# Mutating an antibody Fv against a phage SAVED-domain protein

The starting design was an antibody Fv modelled against the SMODS-associated and fused to various effectors (SAVED) domain-containing protein from unclassified Caudoviricetes. Its heavy chain lay mainly against target helices, and its light chain along a strand and the adjoining loop.

Target sequence: MTQTPPTVYVVQENPRINYTPAEKFGIVKFLTADEYSPSQHSIRNKRILEDVIRGLANFDPDRDYIVLSGNPIVMSFAFSLVLQRKGYLKALWYQSMDRDYVEVSFNPRTVLDLAD

Starting design: VH: EVKLHQSGAELVNPGASVKISCKAPGYSFTVYAMEWVKQRPGHGLEWIGEIIHGWDYRNYNEKFKDKATFTADTSSNTAYMQLSSLTSDDSAVYYCAKLELLYWGQGTTVTVSS VL: DIELTQSPSSMYASLGERVTITCKASQDVKYSVNWFQQKPGKSPKTLIYHARYLADGVPSRFSGSGSGQDYSLIISSLEFEDMGIYYCLQGFYRPATFGGGTKLELK

The two are predicted to dock like this:
Amino acid sequence: MTQTPPTVYVVQENPRINYTPAEKFGIVKFLTADEYSPSQHSIRNKRILEDVIRGLANFDPDRDYIVLSGNPIVMSFAFSLVLQRKGYLKALWYQSMDRDYVEVSFNPRTVLDLAD
Amino acid sequence: EVKLHQSGAELVNPGASVKISCKAPGYSFTVYAMEWVKQRPGHGLEWIGEIIHGWDYRNYNEKFKDKATFTADTSSNTAYMQLSSLTSDDSAVYYCAKLELLYWGQGTTVTVSS
Amino acid sequence: DIELTQSPSSMYASLGERVTITCKASQDVKYSVNWFQQKPGKSPKTLIYHARYLADGVPSRFSGSGSGQDYSLIISSLEFEDMGIYYCLQGFYRPATFGGGTKLELK
């Protein structure tokens, strides 16, 4: 099986963000160009969620990252899909002061295993 | 090394159906996408659609929605595309591909005779 | 559907020459452009994915560049085995779409 390089998924692009600093973590890939609106355009919102499904179909939680960017509902959906794989993920959070990304790990299983 | 192995060439009558297989050892299409592409001599390439079997997700190009049907058998790690109501316009080479068209199968030639 | 206009549709080039093939998309495709080569009777062979990344086993004389709507495939020094048809494709929008191809022939 051929191994893909690490990929940095930008679920929803924020046009004010420079994603170039994230390239040190892997190939930067955008999933959807449209903006989610819970109060409008149900067909467009469905297409956005389908874009996320298709875009994350090849996500590997041991290798890949998700950038914390865009609408919180779309991000929550993306996290839900990814966490179904192994129950953890790595995210990248842009720090405007540093103009760089920091890694944030989400692993509730590790927290639960430490309990008691 | 990714290896996609497709079933062999088909010579079929107009109006019949054909089912093309694509084996992907070590590639789990329970979670990963498989894509299908048509190439006619001198007409370029056309994306037919994609399947993510484990998420019960299928997305067909509108042009092929009434022509192609995607299925999969996870126990044999095999994806299938069935083409129905064949006409001469369906004579082409058909490819499976994965990882957003990064890796391609060897192709399956379908010839619709009269 | 996203149109990809590939230029030129055919070209003649000499061994050792620098070759550039362009692909213009009808909208911004967010770097989701692959380039592949196809020889007669053969399946497509991906050269470049995600606009600029070299696929495994592809010679370093191949490179890709571009952003937004405009992408290029570059062969820095043409070799005899580089003859064939070259295609671009975009995968950001569904359906995925392909350029019309560029036939590269030895001069």

Binder residues carry the prefix H: or L:, target residues have none, and numbering is sequential along each chain. H:I52, H:W55 and H:Y57 covered the helix bearing I53, R54 and A57. L:Y49, L:H50 and L:Y53 gathered around I27, while L:F92 rested against F30 through A33. Salt bridges joined H:E50 to R54, H:E100 to K29, L:K30 to E13 and L:R52 to E23. Every structure and binding outcome here was computed rather than measured.

## 1. H:E100D/L:S32E

Once H:E100D/L:S32E was introduced, the predicted interaction strengthened. The shorter H:D100 in CDR-H3 kept the salt bridge to K29, and L:E32 in CDR-L1 reached the same lysine, where serine had made no stable contact. A second acid near this positive charge plausibly outweighed the loss of the H:E50 salt bridge, although neither mutation was tested alone. This design became the current lead.

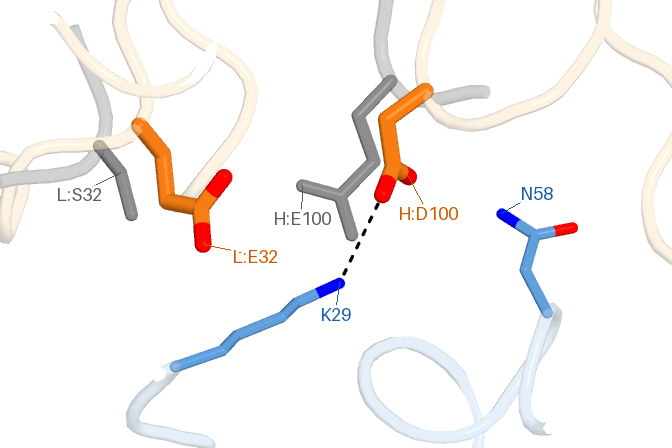
H:E100D/L:S32E beside K29 and N58, with old side chains in gray, new ones in orange and target residues in blue. Each close-up shows one of several predicted models, with close polar atoms joined by dashes; the discussion ignores those that don't recur across predictions.

## 2. H:F29L/H:L99G

Given H:F29L/H:L99G, the model expected greatly diminished binding relative to the current lead. H:L99 had rested against N58, which glycine only grazed, and position H:29 had no stable target contact either way. So small a change in contacts did not explain the drop, though glycine may have loosened CDR-H3.

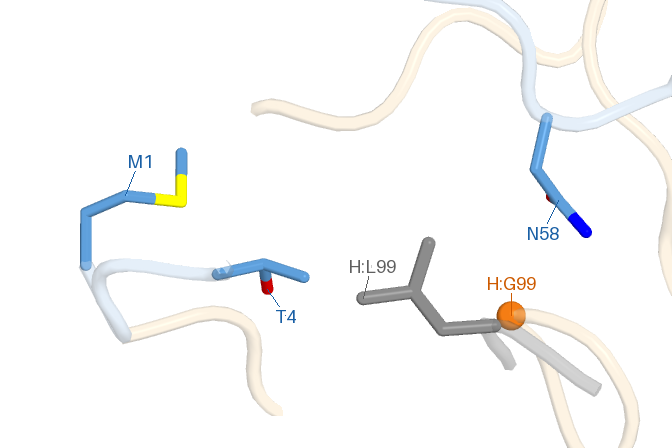
H:L99G with target residues M1, T4 and N58.

## 3. H:W55N/H:D100S/L:Y53K

In the H:W55N/H:D100S/L:Y53K design, predicted recognition was far poorer, and the binder could not be placed reliably. In the current lead, H:W55 covered I53, L56, A57, L81 and R85, H:D100 paired with K29, and L:Y53 lay against I27. Removing two aromatic rings from largely nonpolar surfaces, along with a salt bridge, probably cost too much at once.

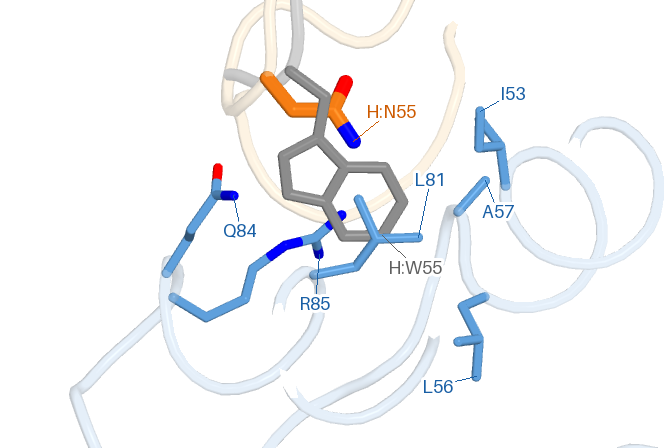
H:W55N laid onto the earlier pose, with I53, L56, A57, L81, Q84 and R85.

## 4. L:H50T/L:F92W

According to the prediction, L:H50T/L:F92W appeared to compromise binding severely, leaving no dependable pose. L:H50 had touched I27 and hydrogen-bonded to the V28 backbone, while L:F92 had leaned on L31. Threonine may have been too short to reach the strand, or tryptophan too bulky for the loop.

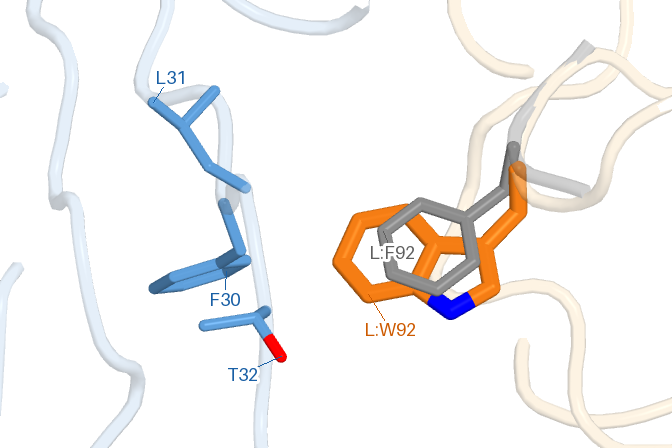
L:F92W superimposed on the earlier pose, beside F30, L31 and T32.

## 5. H:I52F/L:E32R/L:F92R

For this binder, H:I52F/L:E32R/L:F92R was predicted to hinder binding greatly, and its placement became uncertain. The replaced residues had contacted A57, K29 and L31, respectively. Arginine at L:32 would probably repel K29, while the other mutations brought extra bulk to A57 and a charge to the nonpolar L31.

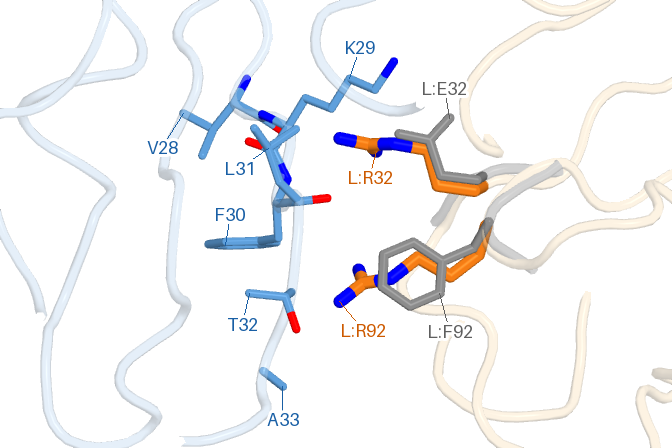
L:F92R/L:E32R laid onto the earlier pose, along target residues V28 through A33.

## 6. H:A33S/L:F92G/L:R94A

With H:A33S/L:F92G/L:R94A, modelled binding weakened sharply, and no reliable complex emerged. H:A33 had only brushed A57 and N58, whereas L:F92 and L:R94 had lain against L31 and R54. Stripping both large side chains from CDR-L3 likely removed needed surface, despite relieving the like-charge pairing of L:R94 with R54.

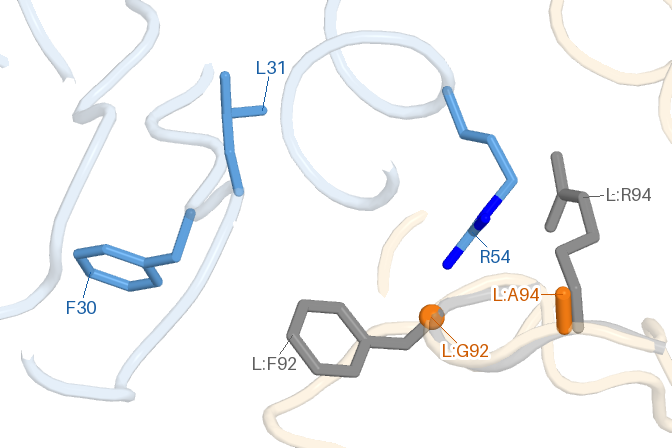
L:F92G/L:R94A placed on the earlier pose, with F30, L31 and R54.

## 7. H:F29S/H:Y57F/H:L99N

Once H:F29S/H:Y57F/H:L99N was introduced, the computed interaction strengthened. Lacking the hydroxyl, H:F57 gave up its contact and hydrogen bond with R54 and settled against E50 and I53, while H:I52 gained R54. H:N99 only skimmed N58, and H:S29 made no stable contact. CDR-H2 may have fitted the helix better, but the individual contributions were unresolved. The design became the current lead.

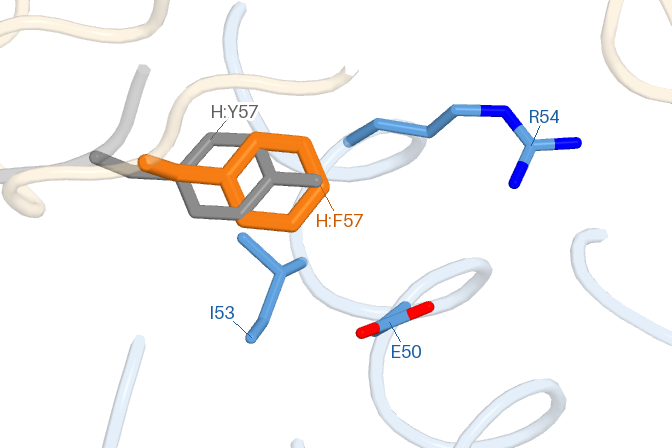
H:Y57F beside target residues E50, I53 and R54.

## 8. L:Y49V/L:Y53R/L:R94Y

Given L:Y49V/L:Y53R/L:R94Y, the model expected much diminished binding and found no trustworthy pose. Framework residue L:Y49 and CDR-L2 residue L:Y53 had both flanked I27, and L:R94 had lain against R54. A short valine and a charged arginine probably covered isoleucine less well than the two rings had, and tyrosine may have fitted poorly beside R54.

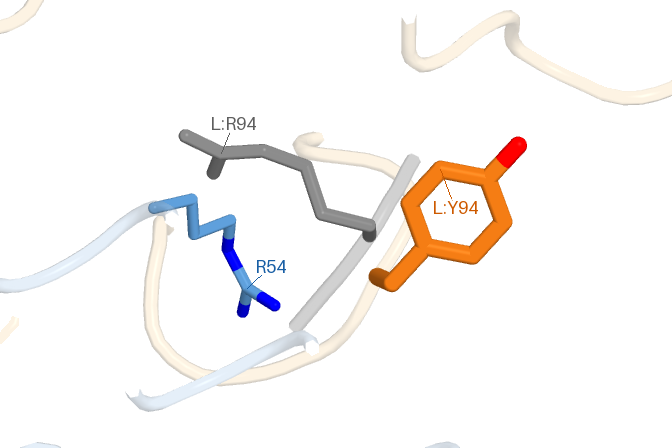
L:R94Y overlaid on the earlier pose, next to R54.

## 9. H:F57Y/L:F92L

In the H:F57Y/L:F92L design, predicted recognition was far poorer, with the pose left in doubt. L:F92 had spanned F30 through A33, its backbone hydrogen-bonded to R54, and H:F57 had contacted E50 and I53. Leucine is hydrophobic but lacks the flat ring that may suit this loop. The restored hydroxyl at H:57 could also have contributed.

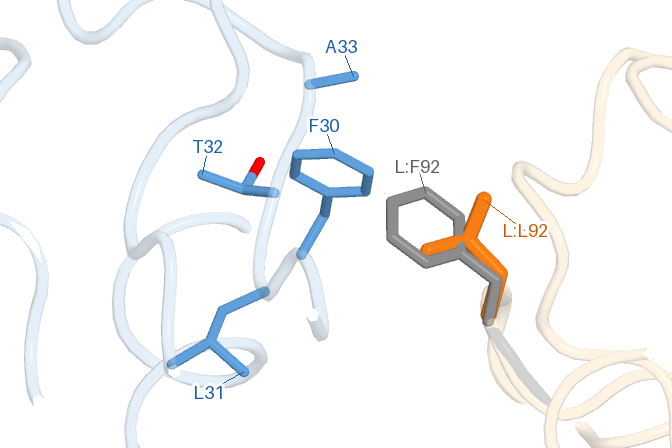
L:F92L laid onto the earlier pose, with F30, L31, T32 and A33.

## 10. H:A33L/L:Y31I/L:Y49M

By the computed result, H:A33L/L:Y31I/L:Y49M appeared to compromise binding. L:M49 lost the tyrosine's contact with I27, and neighbouring L:H50 lost both K29 and its hydrogen bond to V28. Positions H:33 and L:31 touched the target only lightly before and after, so a looser hold on the strand seemed the likeliest cause.

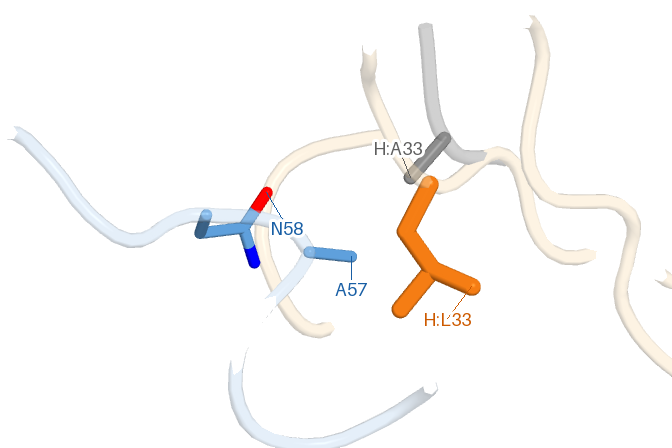
H:A33L near target residues A57 and N58.

## 11. H:E50P/H:W55A

For this binder, H:E50P/H:W55A hindered predicted binding. Alanine kept none of the tryptophan's contacts with I53, L56, A57 and L81, nor its hydrogen bond to Q84. Proline scarcely reached R54, where H:E50 had rested. L:R94 gained salt bridges to E50 and D51 but also approached R47, and these changes apparently did not replace the lost hydrophobic surface.

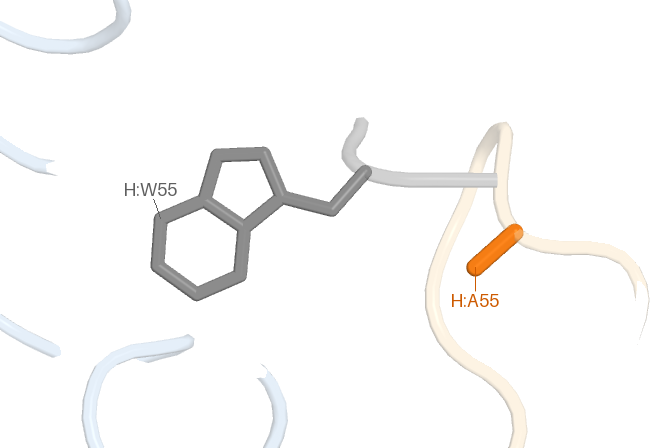
H:W55A with the old binder laid onto the new pose and no target residue close enough to draw.

## 12. L:G91I/L:F92V

With L:G91I/L:F92V, modelled binding weakened greatly. L:G91 had grazed R54, and L:F92 had covered F30 through A33 and made a backbone hydrogen bond to R54. Neither replacement held a stable contact. Two adjacent β-branched residues may have reshaped CDR-L3, compounding the loss of the ring.

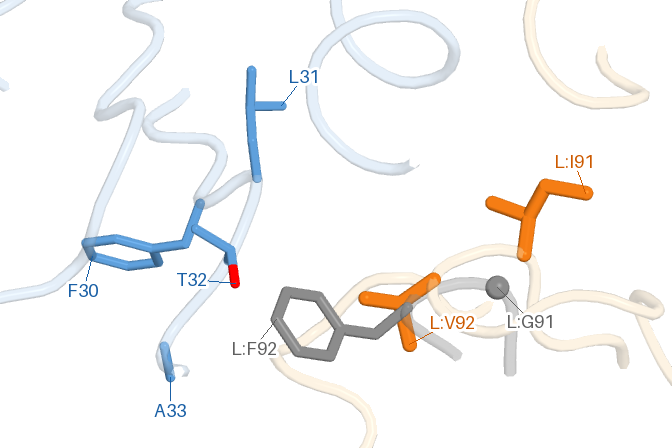
L:G91I/L:F92V with F30, L31, T32 and A33.

## 13. H:F57Y/H:N99Q/L:E32W

Once H:F57Y/H:N99Q/L:E32W was introduced, the predicted interaction weakened sharply. H:Y57 kept I53 but lost E50, and H:I52 lost R54. However, H:Q99 engaged N58 more fully and hydrogen-bonded to T4, while L:W32 retained K29 and bonded to the F30 backbone. The contacts alone did not account for the result, though removing an acid beside K29 may have mattered.

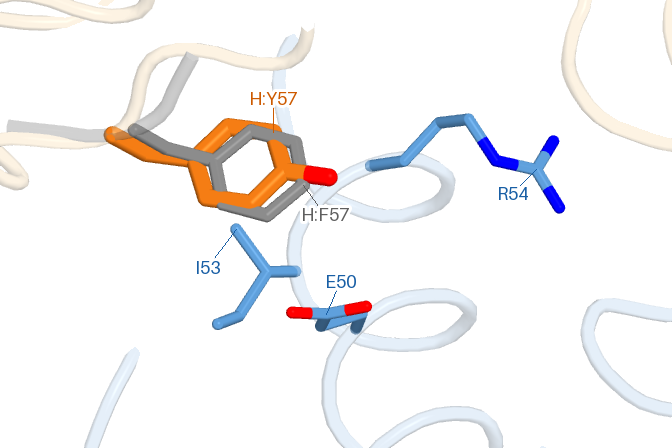
H:F57Y beside target residues E50, I53 and R54.

## 14. H:I52T/L:Y53K/L:F92W

Given H:I52T/L:Y53K/L:F92W, the model expected far weaker binding and could not settle on a pose. H:I52 had contacted I53, R54 and A57, L:Y53 had covered I27, and L:F92 had lined F30 through A33. Added polarity at the first two sites and added bulk at the third were all plausible liabilities.

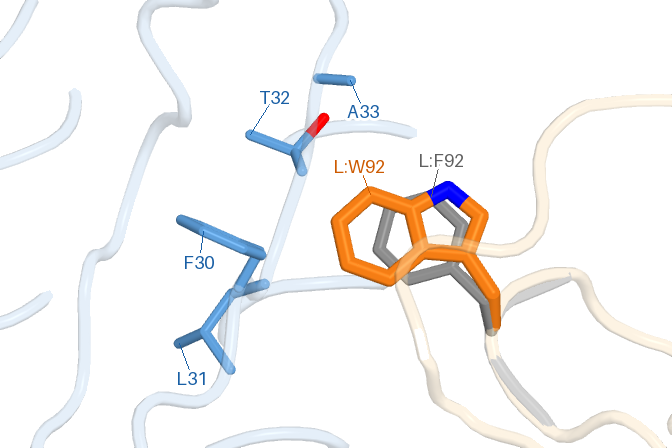
L:F92W superimposed on the earlier pose, with F30, L31, T32 and A33.

## 15. H:W55T/L:R52S

In the H:W55T/L:R52S design, computed recognition was much poorer. Threonine left the patch formed by I53, L56, A57 and L81 and merely brushed R85, while serine gave up the salt bridge to E23. L:F92 also lost L31 and its backbone bond to R54, suggesting that both chains had loosened their hold.

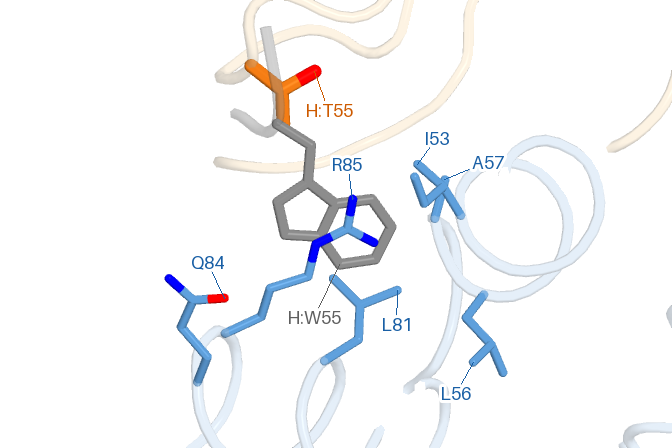
H:W55T with I53, L56, A57, L81, Q84 and R85.

## 16. H:A33L/H:I52V

According to the prediction, H:A33L/H:I52V appeared to boost binding. H:L33 reached R54, whereas alanine had only grazed A57, and H:V52 kept A57 while releasing I53 and R54. Since H:A33L had also occurred in the weaker design 10, context seemed to matter, and the smaller valine may have made room for leucine. This design became the current lead.

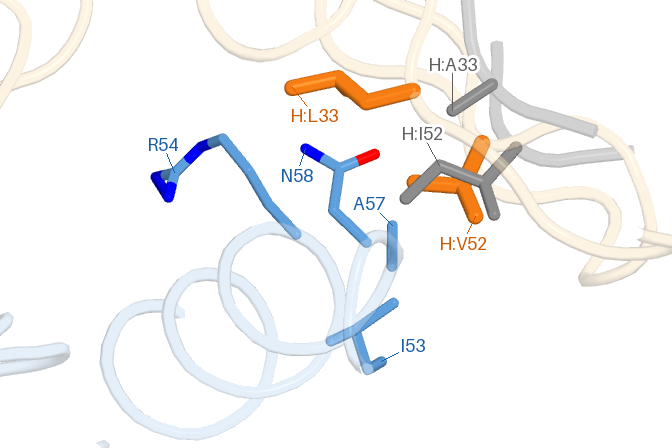
H:A33L/H:I52V beside I53, R54, A57 and N58.

## 17. L:K30E/L:R94G

For this binder, L:K30E/L:R94G was predicted to hinder binding severely, and no credible pose remained. L:K30 had formed a salt bridge with E13, so glutamate probably turned attraction into repulsion. Glycine removed the side chain that had rested on R54 and may have made CDR-L3 more flexible.

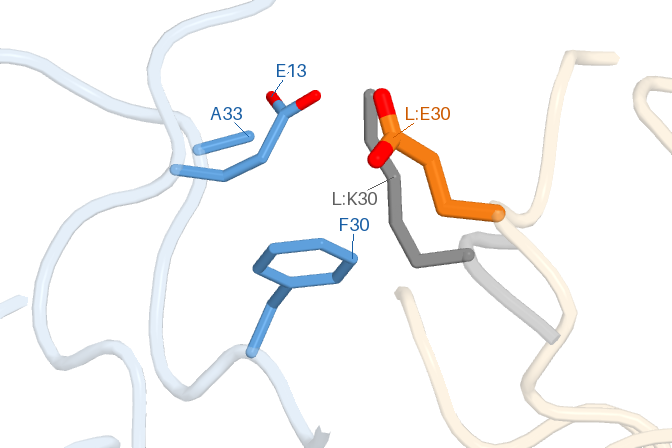
L:K30E laid onto the earlier pose, with E13, F30 and A33.

## The final design

Design 16 was the best overall, with predicted binding far better than at the start and a confidently modelled interface. It carried H:F29S/H:A33L/H:I52V/H:Y57F/H:L99N/H:E100D/L:S32E, accumulated from designs 1, 7 and 16.

Final sequence: VH: EVKLHQSGAELVNPGASVKISCKAPGYSSTVYLMEWVKQRPGHGLEWIGEIVHGWDFRNYNEKFKDKATFTADTSSNTAYMQLSSLTSDDSAVYYCAKNDLLYWGQGTTVTVSS VL: DIELTQSPSSMYASLGERVTITCKASQDVKYEVNWFQQKPGKSPKTLIYHARYLADGVPSRFSGSGSGQDYSLIISSLEFEDMGIYYCLQGFYRPATFGGGTKLELK

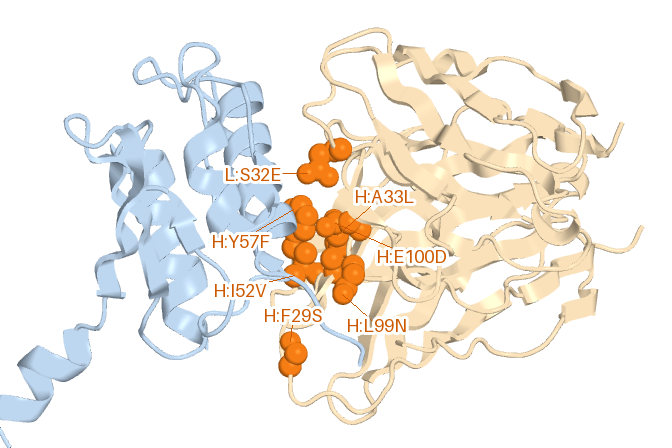
The final complex, with the target in pale blue, the binder in pale orange and side chains that differ from the start as orange spheres.

## What this target wants from a binder

Because mutations always came in groups, preferences at single positions remain inferences. On the helices, the predictions favored tryptophan at H:55 over I53, L56, A57 and L81, supported by phenylalanine at H:57 and the nonpolar pair H:L33 and H:V52. On the strand and loop, they favored L:Y49 and L:Y53 around I27, L:H50 bonded to the V28 backbone, and phenylalanine at L:92 against F30 through A33. The preferred charges were acids at H:100 and L:32 near K29, and bases at L:30 and L:52 facing E13 and E23.

The predictions disfavored every design that shrank H:W55, put a positive charge at L:53, or removed L:R94 despite its proximity to R54. Every design that replaced L:F92, whether with a larger, smaller or charged residue, fared far worse. Overall, they favored keeping the aromatic anchors and complementary charges while adjusting the fit of the side chains around them.